Nanobody design against FlgB

The target is the flagellar basal body rod protein FlgB from a Planctomycetota bacterium, and the sequence used may be one domain of it. The site is a largely helical surface where hydrophobic side chains lie among polar and charged ones, with a loop near the C-terminus alongside. All structures and binding effects described here come from computation, not from experiment.

Target sequence: MNISLTAADNITEVLSKILEFTERRRALITQNIMNVNTPGYEPKDMDVTEFADLMAQAISEHIYSQRLLLCDGKHVHFGREGSFETTSLIDERAAELLATDSREYLRYQTAKLSENLLNSHVAAGLLDRREMRDAPPRYF

Starting nanobody sequence: QVQLQESGGGLVQAGGSLRLSCAASGNISRFMGMGWYRQAPGKEREFVAGIVILTTEYADSVKGRFTISRDNAKNTVYLQMNSLKPEDTAVYYCAARGWGKLGAYWGQGTQVTVSS

Predicted starting complex, target first:
């Protein structure tokens, strides 16, 4: 059970997990792009829907009880003492695109990379504001 | 598909108050952030207030006068606007940013008019 000591620590923990998730995902998507011409390559991604659901649960519990509850899923494990483990999955849609239309494959991967980078920048900006009170980040 | 519906706009005297509501068609805990933008005639849409990952943010022009809040059970975000000024006259838009989505979902807007 991953219970944080304070509400401020809870928010920092959530933001840190988002940063860690987005960094791992960036590496996978980058690998997918770099291997567009690699025979037999199977593109991978992370379970974004599961991660989002687990984060939404954690945020809801924090609002309700001021406690942070990070539950494990099939492909996302928070572990004890703040450990964080993820399992990559074959991206079946990407695999179909890679086999049939490499231009659309690259558009698909690039869109995911842009999405992921924005999520990372939002989380990083919020962490910076909590520590340094810098200029407001762009949210939308 | 997420739909956002604003309500609560209207005509009010300077110094008065209004409360805007934004009802979402889905579970708002799915969003990384929700908030309000406004657009006055002839001006660009500007940020007003938002809740992003448990953090509230306000434009400098509304700090201390406006308060954003949410009710997850009702899938609704509120903007309490106090000490209204003619400069606050604008169409107010609700916006939401989902996990993993580029851009934002937008409501149709609600008119706020502050008379002197």

Residues are numbered sequentially along each chain, with no antibody numbering scheme. Substitutions are always in the binder, and each trial is made from and compared with the running best, initially the starting design.

Trial 1 makes V52T/E57R/L102H. In CDR2, V52 rests against target L126 and Y139, while E57 only grazes those two and R129. In CDR3, L102 lies against target S114 and E115. The variant is a poorer predicted binder and has no reliable pose. Added polarity at the two hydrophobic positions, or a positive charge near target R129, could be responsible.

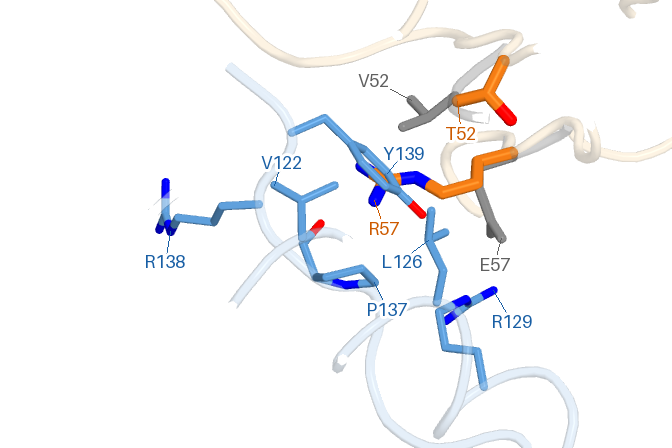
E57R and V52T near target L126, R129 and Y139, with old side chains gray, new ones orange and target residues blue. These views use one predicted model apiece and draw its polar contacts as dashes; the discussion ignores those that don't recur across predictions.

Trial 2 makes T55P, at a CDR2 residue that touches target L126. This is predicted to be harmful, and the binder cannot be placed with confidence. Proline removes a backbone NH and restricts the chain, which may distort the loop.

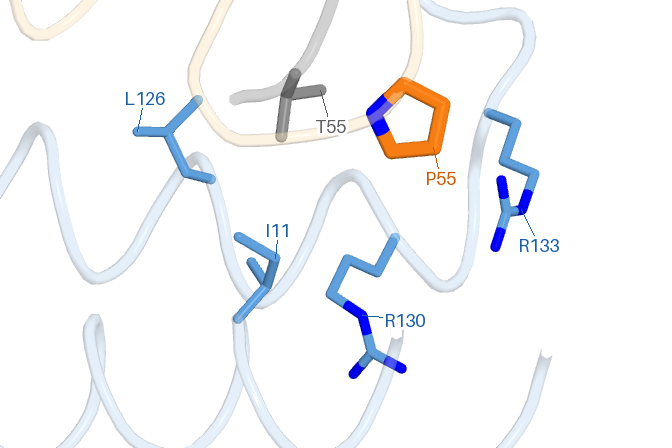
T55P beside target I11, L126, R130 and R133.

Trial 3 makes L54H. This CDR2 leucine nestles among target I11, I59, H62 and I63. The result is a poorer predicted binder, with no dependable pose. A polar imidazole is probably a weak replacement for leucine in a patch made mostly of isoleucines.

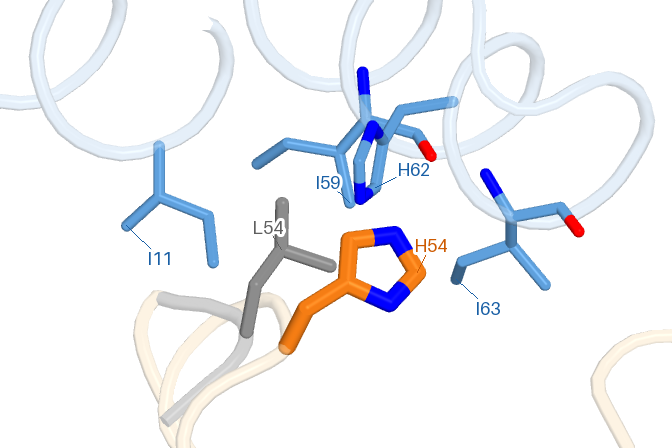
L54H among target I11, I59, H62 and I63.

Trial 4 makes W99F in CDR3, where the tryptophan contacts target I18, A52 and M55. The substitution is predicted to be helpful and joins the running best. F99 keeps I18 and A52, gives up M55, and reaches target F21, T22, V48, F51 and N119. The backbone of binder G100 also gains a hydrogen bond to target E115. The smaller ring seems to fit into a hydrophobic pocket that the bulkier indole does not enter as well.

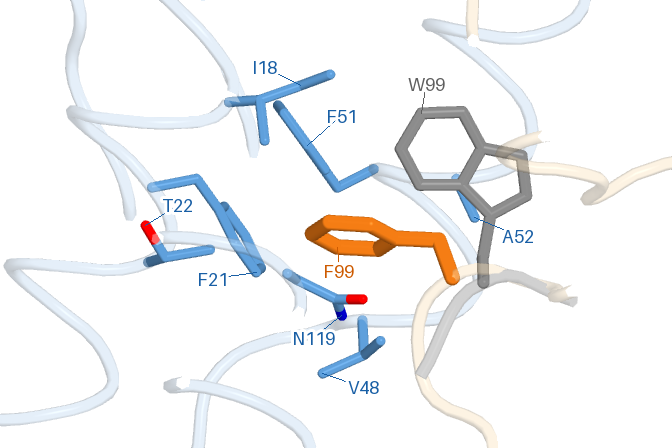
W99F with target I18, F21, T22, V48, F51, A52 and N119.

Trial 5 makes A95Y/F99Y. A95, at the base of CDR3, has no lasting target contact, while F99 occupies the pocket around target F21 and F51. Together they are predicted to be very harmful, leaving no trustworthy pose. Burying a hydroxyl in the pocket may be costly, but the bulk added at 95 could equally disturb the loop.

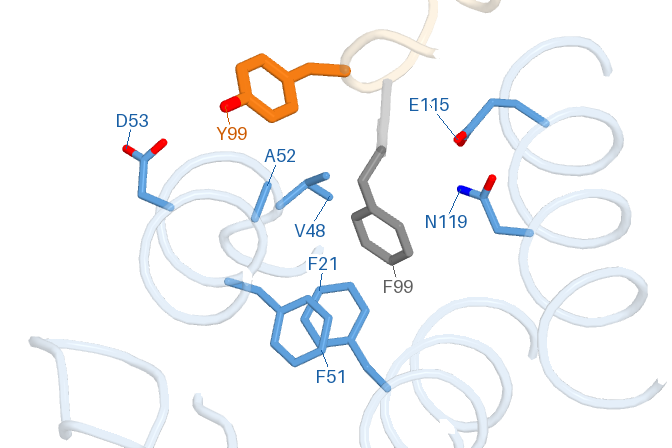
F99Y near target F21, V48, F51 and A52.

Trial 6 makes S29Q/L54Y/A104R. S29 in CDR1 brushes target D53 and A56, L54 sits in the isoleucine patch, and A104 in CDR3 now has no regular contact. This is a much poorer predicted binder, and its placement is uncertain. Tyrosine may be too large and polar for the patch, though its effect cannot be separated from the other two.

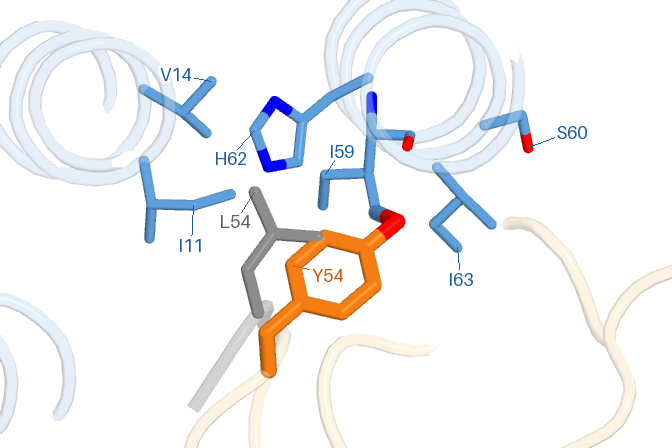
L54Y near target I11, I59, H62 and I63.

Trial 7 makes G33V/L54K. G33 in CDR1 has only a glancing contact with target F140, and L54 lies against target I11, I59, H62 and I63. The pair is predicted to be very harmful, and no clear binding mode emerges. Lysine would bring a charge into a greasy patch, and valine may crowd the space left by glycine.

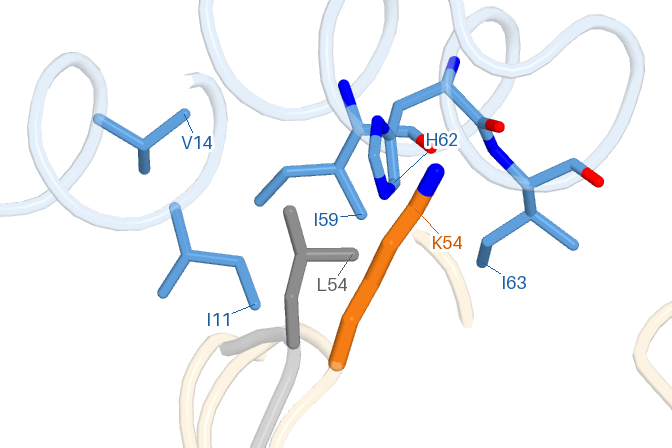
L54K with target I11, V14, I59, H62 and I63.

Trial 8 makes G35K/I53K. G35 in CDR1 just reaches target F140, while I53 in CDR2 presses against target L15, I18 and L126. A far poorer predicted binder results, without a reliable pose. The aliphatic neighbors of position 53 offer nothing to offset a lysine's charge, although the lysine at 35 may also contribute.

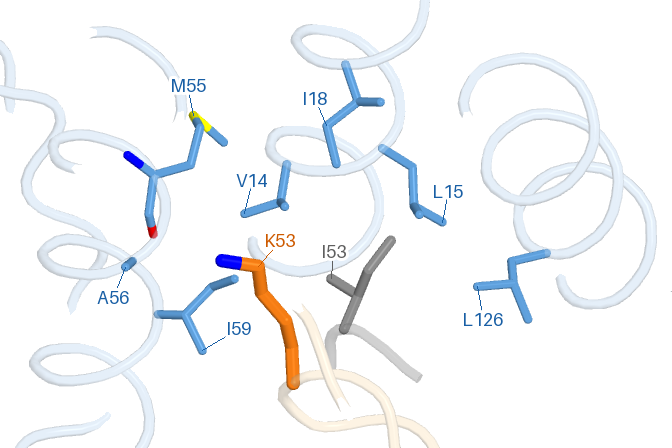
I53K near target L15, I18 and L126.

Trial 9 makes M32Y/R97I. M32 in CDR1 touches target N119 and V122. R97 in CDR3 lies along target L118 and F140 and hydrogen-bonds to N119. The combination is predicted to be harmful, and the pose becomes uncertain. Isoleucine lacks arginine's reach and hydrogen-bonding groups, and a rigid tyrosine may fit less easily than methionine.

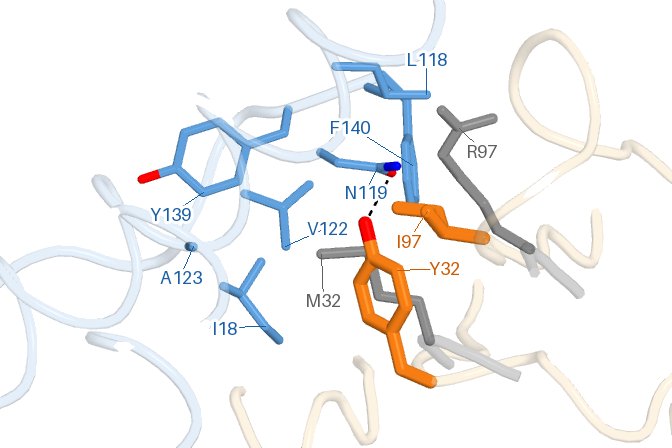
R97I and M32Y near target L118, N119, V122 and F140.

Trial 10 makes F99L, replacing the ring that sits among target I18, F21, V48 and F51. On its own, this is predicted to be very harmful, and the complex cannot be modelled confidently. Since leucine is also hydrophobic, the loop probably depends here on the size and flat shape of a phenyl ring.

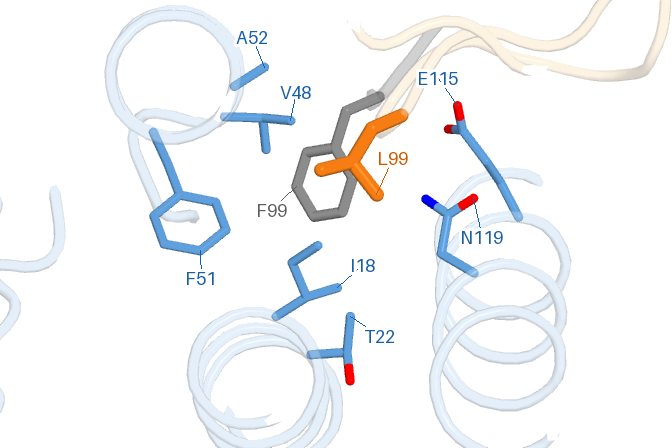
F99L with target I18, T22, V48, F51 and A52.

Trial 11 makes G35L, at the glycine that skims target F140. The variant is a much poorer predicted binder and lacks a settled pose. So faint a contact does not explain the result, but a side chain here might crowd F140 or the binder's own loops.

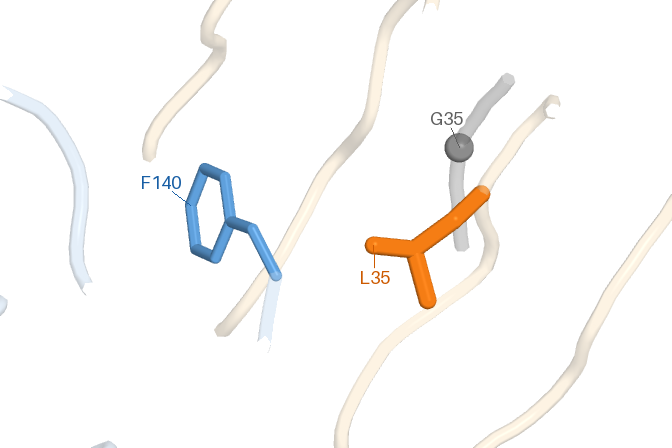
G35L beside target F140.

Trial 12 makes I53M/L54V/T55K across CDR2. I53 contacts target L15, I18 and L126, L54 the isoleucine patch, and T55 target L126. The set is predicted to be very harmful, with no credible pose. Valine's shorter reach, methionine's different shape and a charge next to L126 are all possible causes.

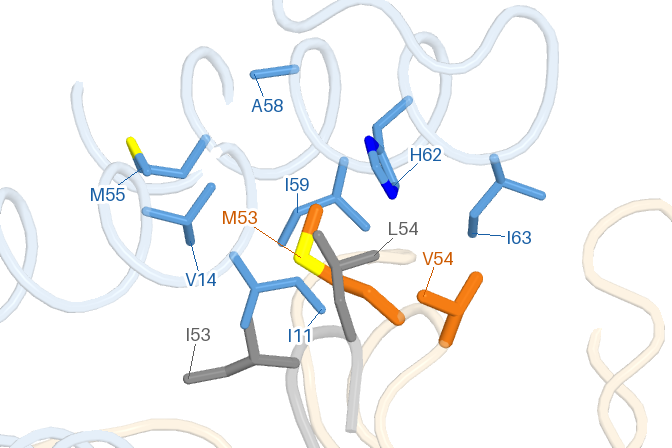
I53M and L54V near target I11, V14, M55, I59 and I63.

Trial 13 makes T55V/G100F/A104I. T55 touches target L126, G100 offers a backbone hydrogen bond to target E115, and A104 makes no steady contact. This is a far better predicted binder and becomes the running best. V55 keeps L126, and I104 lightly touches target F140. F100 settles against target F21, T22, V48, F51 and N119, and its backbone now bonds to N119. Meanwhile, binder F99 gives up F51 and N119, and binder R97 loses its hydrogen bond to N119.

Elsewhere on the binder, S29 gains a hydrogen bond to target S60, M32 reaches target L118, and framework R70 meets target I63. Filling the pocket from position 100 is a plausible source of the gain, as is exchanging a hydroxyl for a methyl beside L126, but no substitution is tested alone.

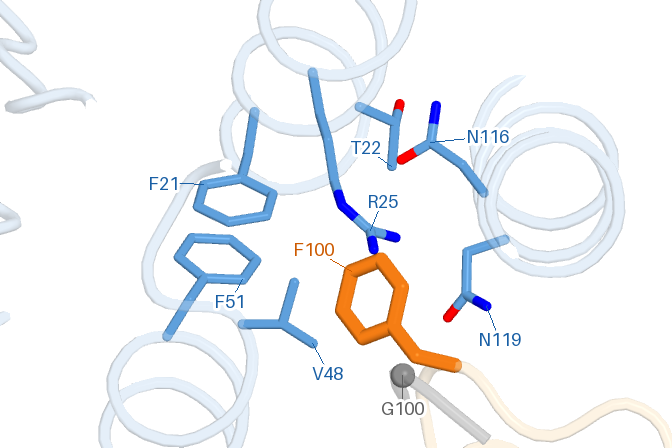
G100F with target F21, T22, R25, V48, F51 and N119.

Trial 14 makes M32A/G33L/V55M. M32 lies against target L118, N119 and V122, G33 grazes target F140, and V55 touches target L126. These changes are predicted to be harmful. Neither A32 nor L33 keeps a steady contact, although M55 retains L126 and adds target I11 and R130. Binder S29 loses its hydrogen bond to target S60, binder R30 its salt bridge with target D53, and binder L102 its contact with target S114. New contacts, including binder N72 with target I63 and binder F99 with target M55, apparently do not make up for a weaker hold by CDR1.

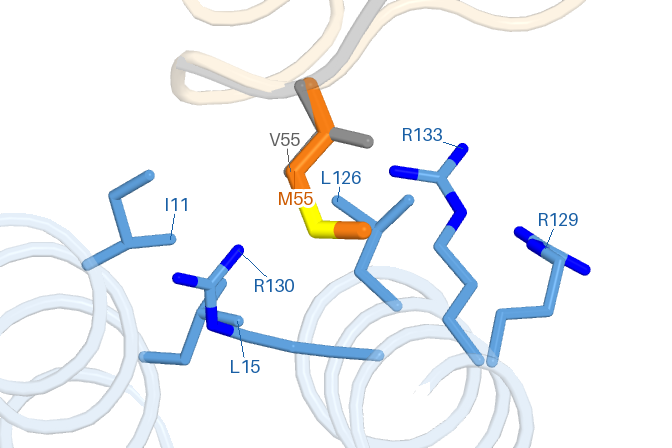
V55M near target I11, L126, R129 and R130.

Trial 15 makes M32L/M34I in CDR1. M32 contacts target L118, N119 and V122, and M34 is only marginally in touch with target F140. The pair is predicted to be helpful and is carried forward. L32 retains only V122, I34 still skims F140, and binder R30 gains contact with target A56. The contacts do not readily explain the gain, though less flexible branched side chains might steady the loop.

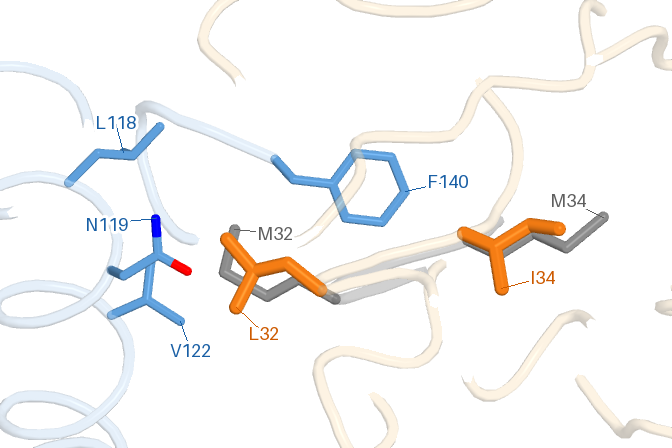
M32L and M34I near target L118, N119, V122 and F140.

Trial 16 makes I34F/I53Y/L54S. I34 brushes target F140, I53 rests on target L15 and I18, and L54 sits among target I11, I59, H62 and I63. The variant is a far poorer predicted binder that cannot be positioned reliably. Serine would leave the isoleucine patch largely uncovered, and either new ring could cause crowding.

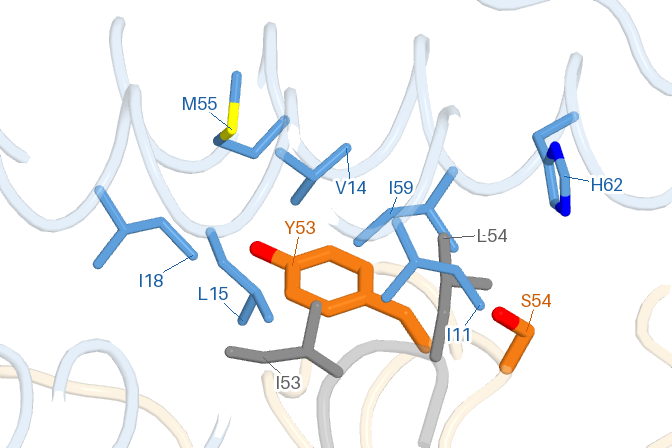
I53Y and L54S near target I11, L15, I18, I59 and H62.

The overall best is the design from trial 15, which carries M32L/M34I/T55V/W99F/G100F/A104I. It is a far better predicted binder than the starting design, and its modelled interface is moderately confident.

Final sequence: QVQLQESGGGLVQAGGSLRLSCAASGNISRFLGIGWYRQAPGKEREFVAGIVILVTEYADSVKGRFTISRDNAKNTVYLQMNSLKPEDTAVYYCAARGFFKLGIYWGQGTQVTVSS

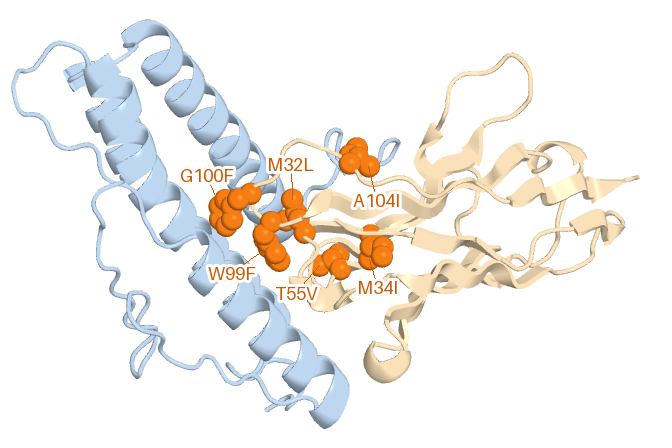
The final complex, with the target pale blue, the binder pale orange and side chains that differ from the start as orange spheres.

For this target, the predictions favor well-fitted hydrophobic side chains on CDR2 and CDR3. In CDR2, that means isoleucine at 53 against target L15 and I18, leucine at 54 against target I11, I59, H62 and I63, and valines at 52 and 55 against target L126. In CDR3, they favor phenylalanine at 100 in the pocket formed by target F21, T22, V48 and F51, with a backbone hydrogen bond to N119. Phenylalanine is also preferred to tryptophan or leucine at 99, although that comparison precedes G100F and F99 is not among the main final contacts.

Around this core, the best model has binder S29 hydrogen-bonded to target S60 and binder R30 in a salt bridge with target D53. Binder L32 touches target V122, R97 touches L118, and L102 touches S114 and E115. From the framework, Y37 meets target F140, while R70 and N72 meet target I63.

The predictions argue most directly against histidine at 54, proline at 55, and leucine in place of G35 or F99. Charged or more polar residues at 53 and 54, and larger ones at 33, also appear only in poorer predicted binders, though most of that evidence comes from combined substitutions.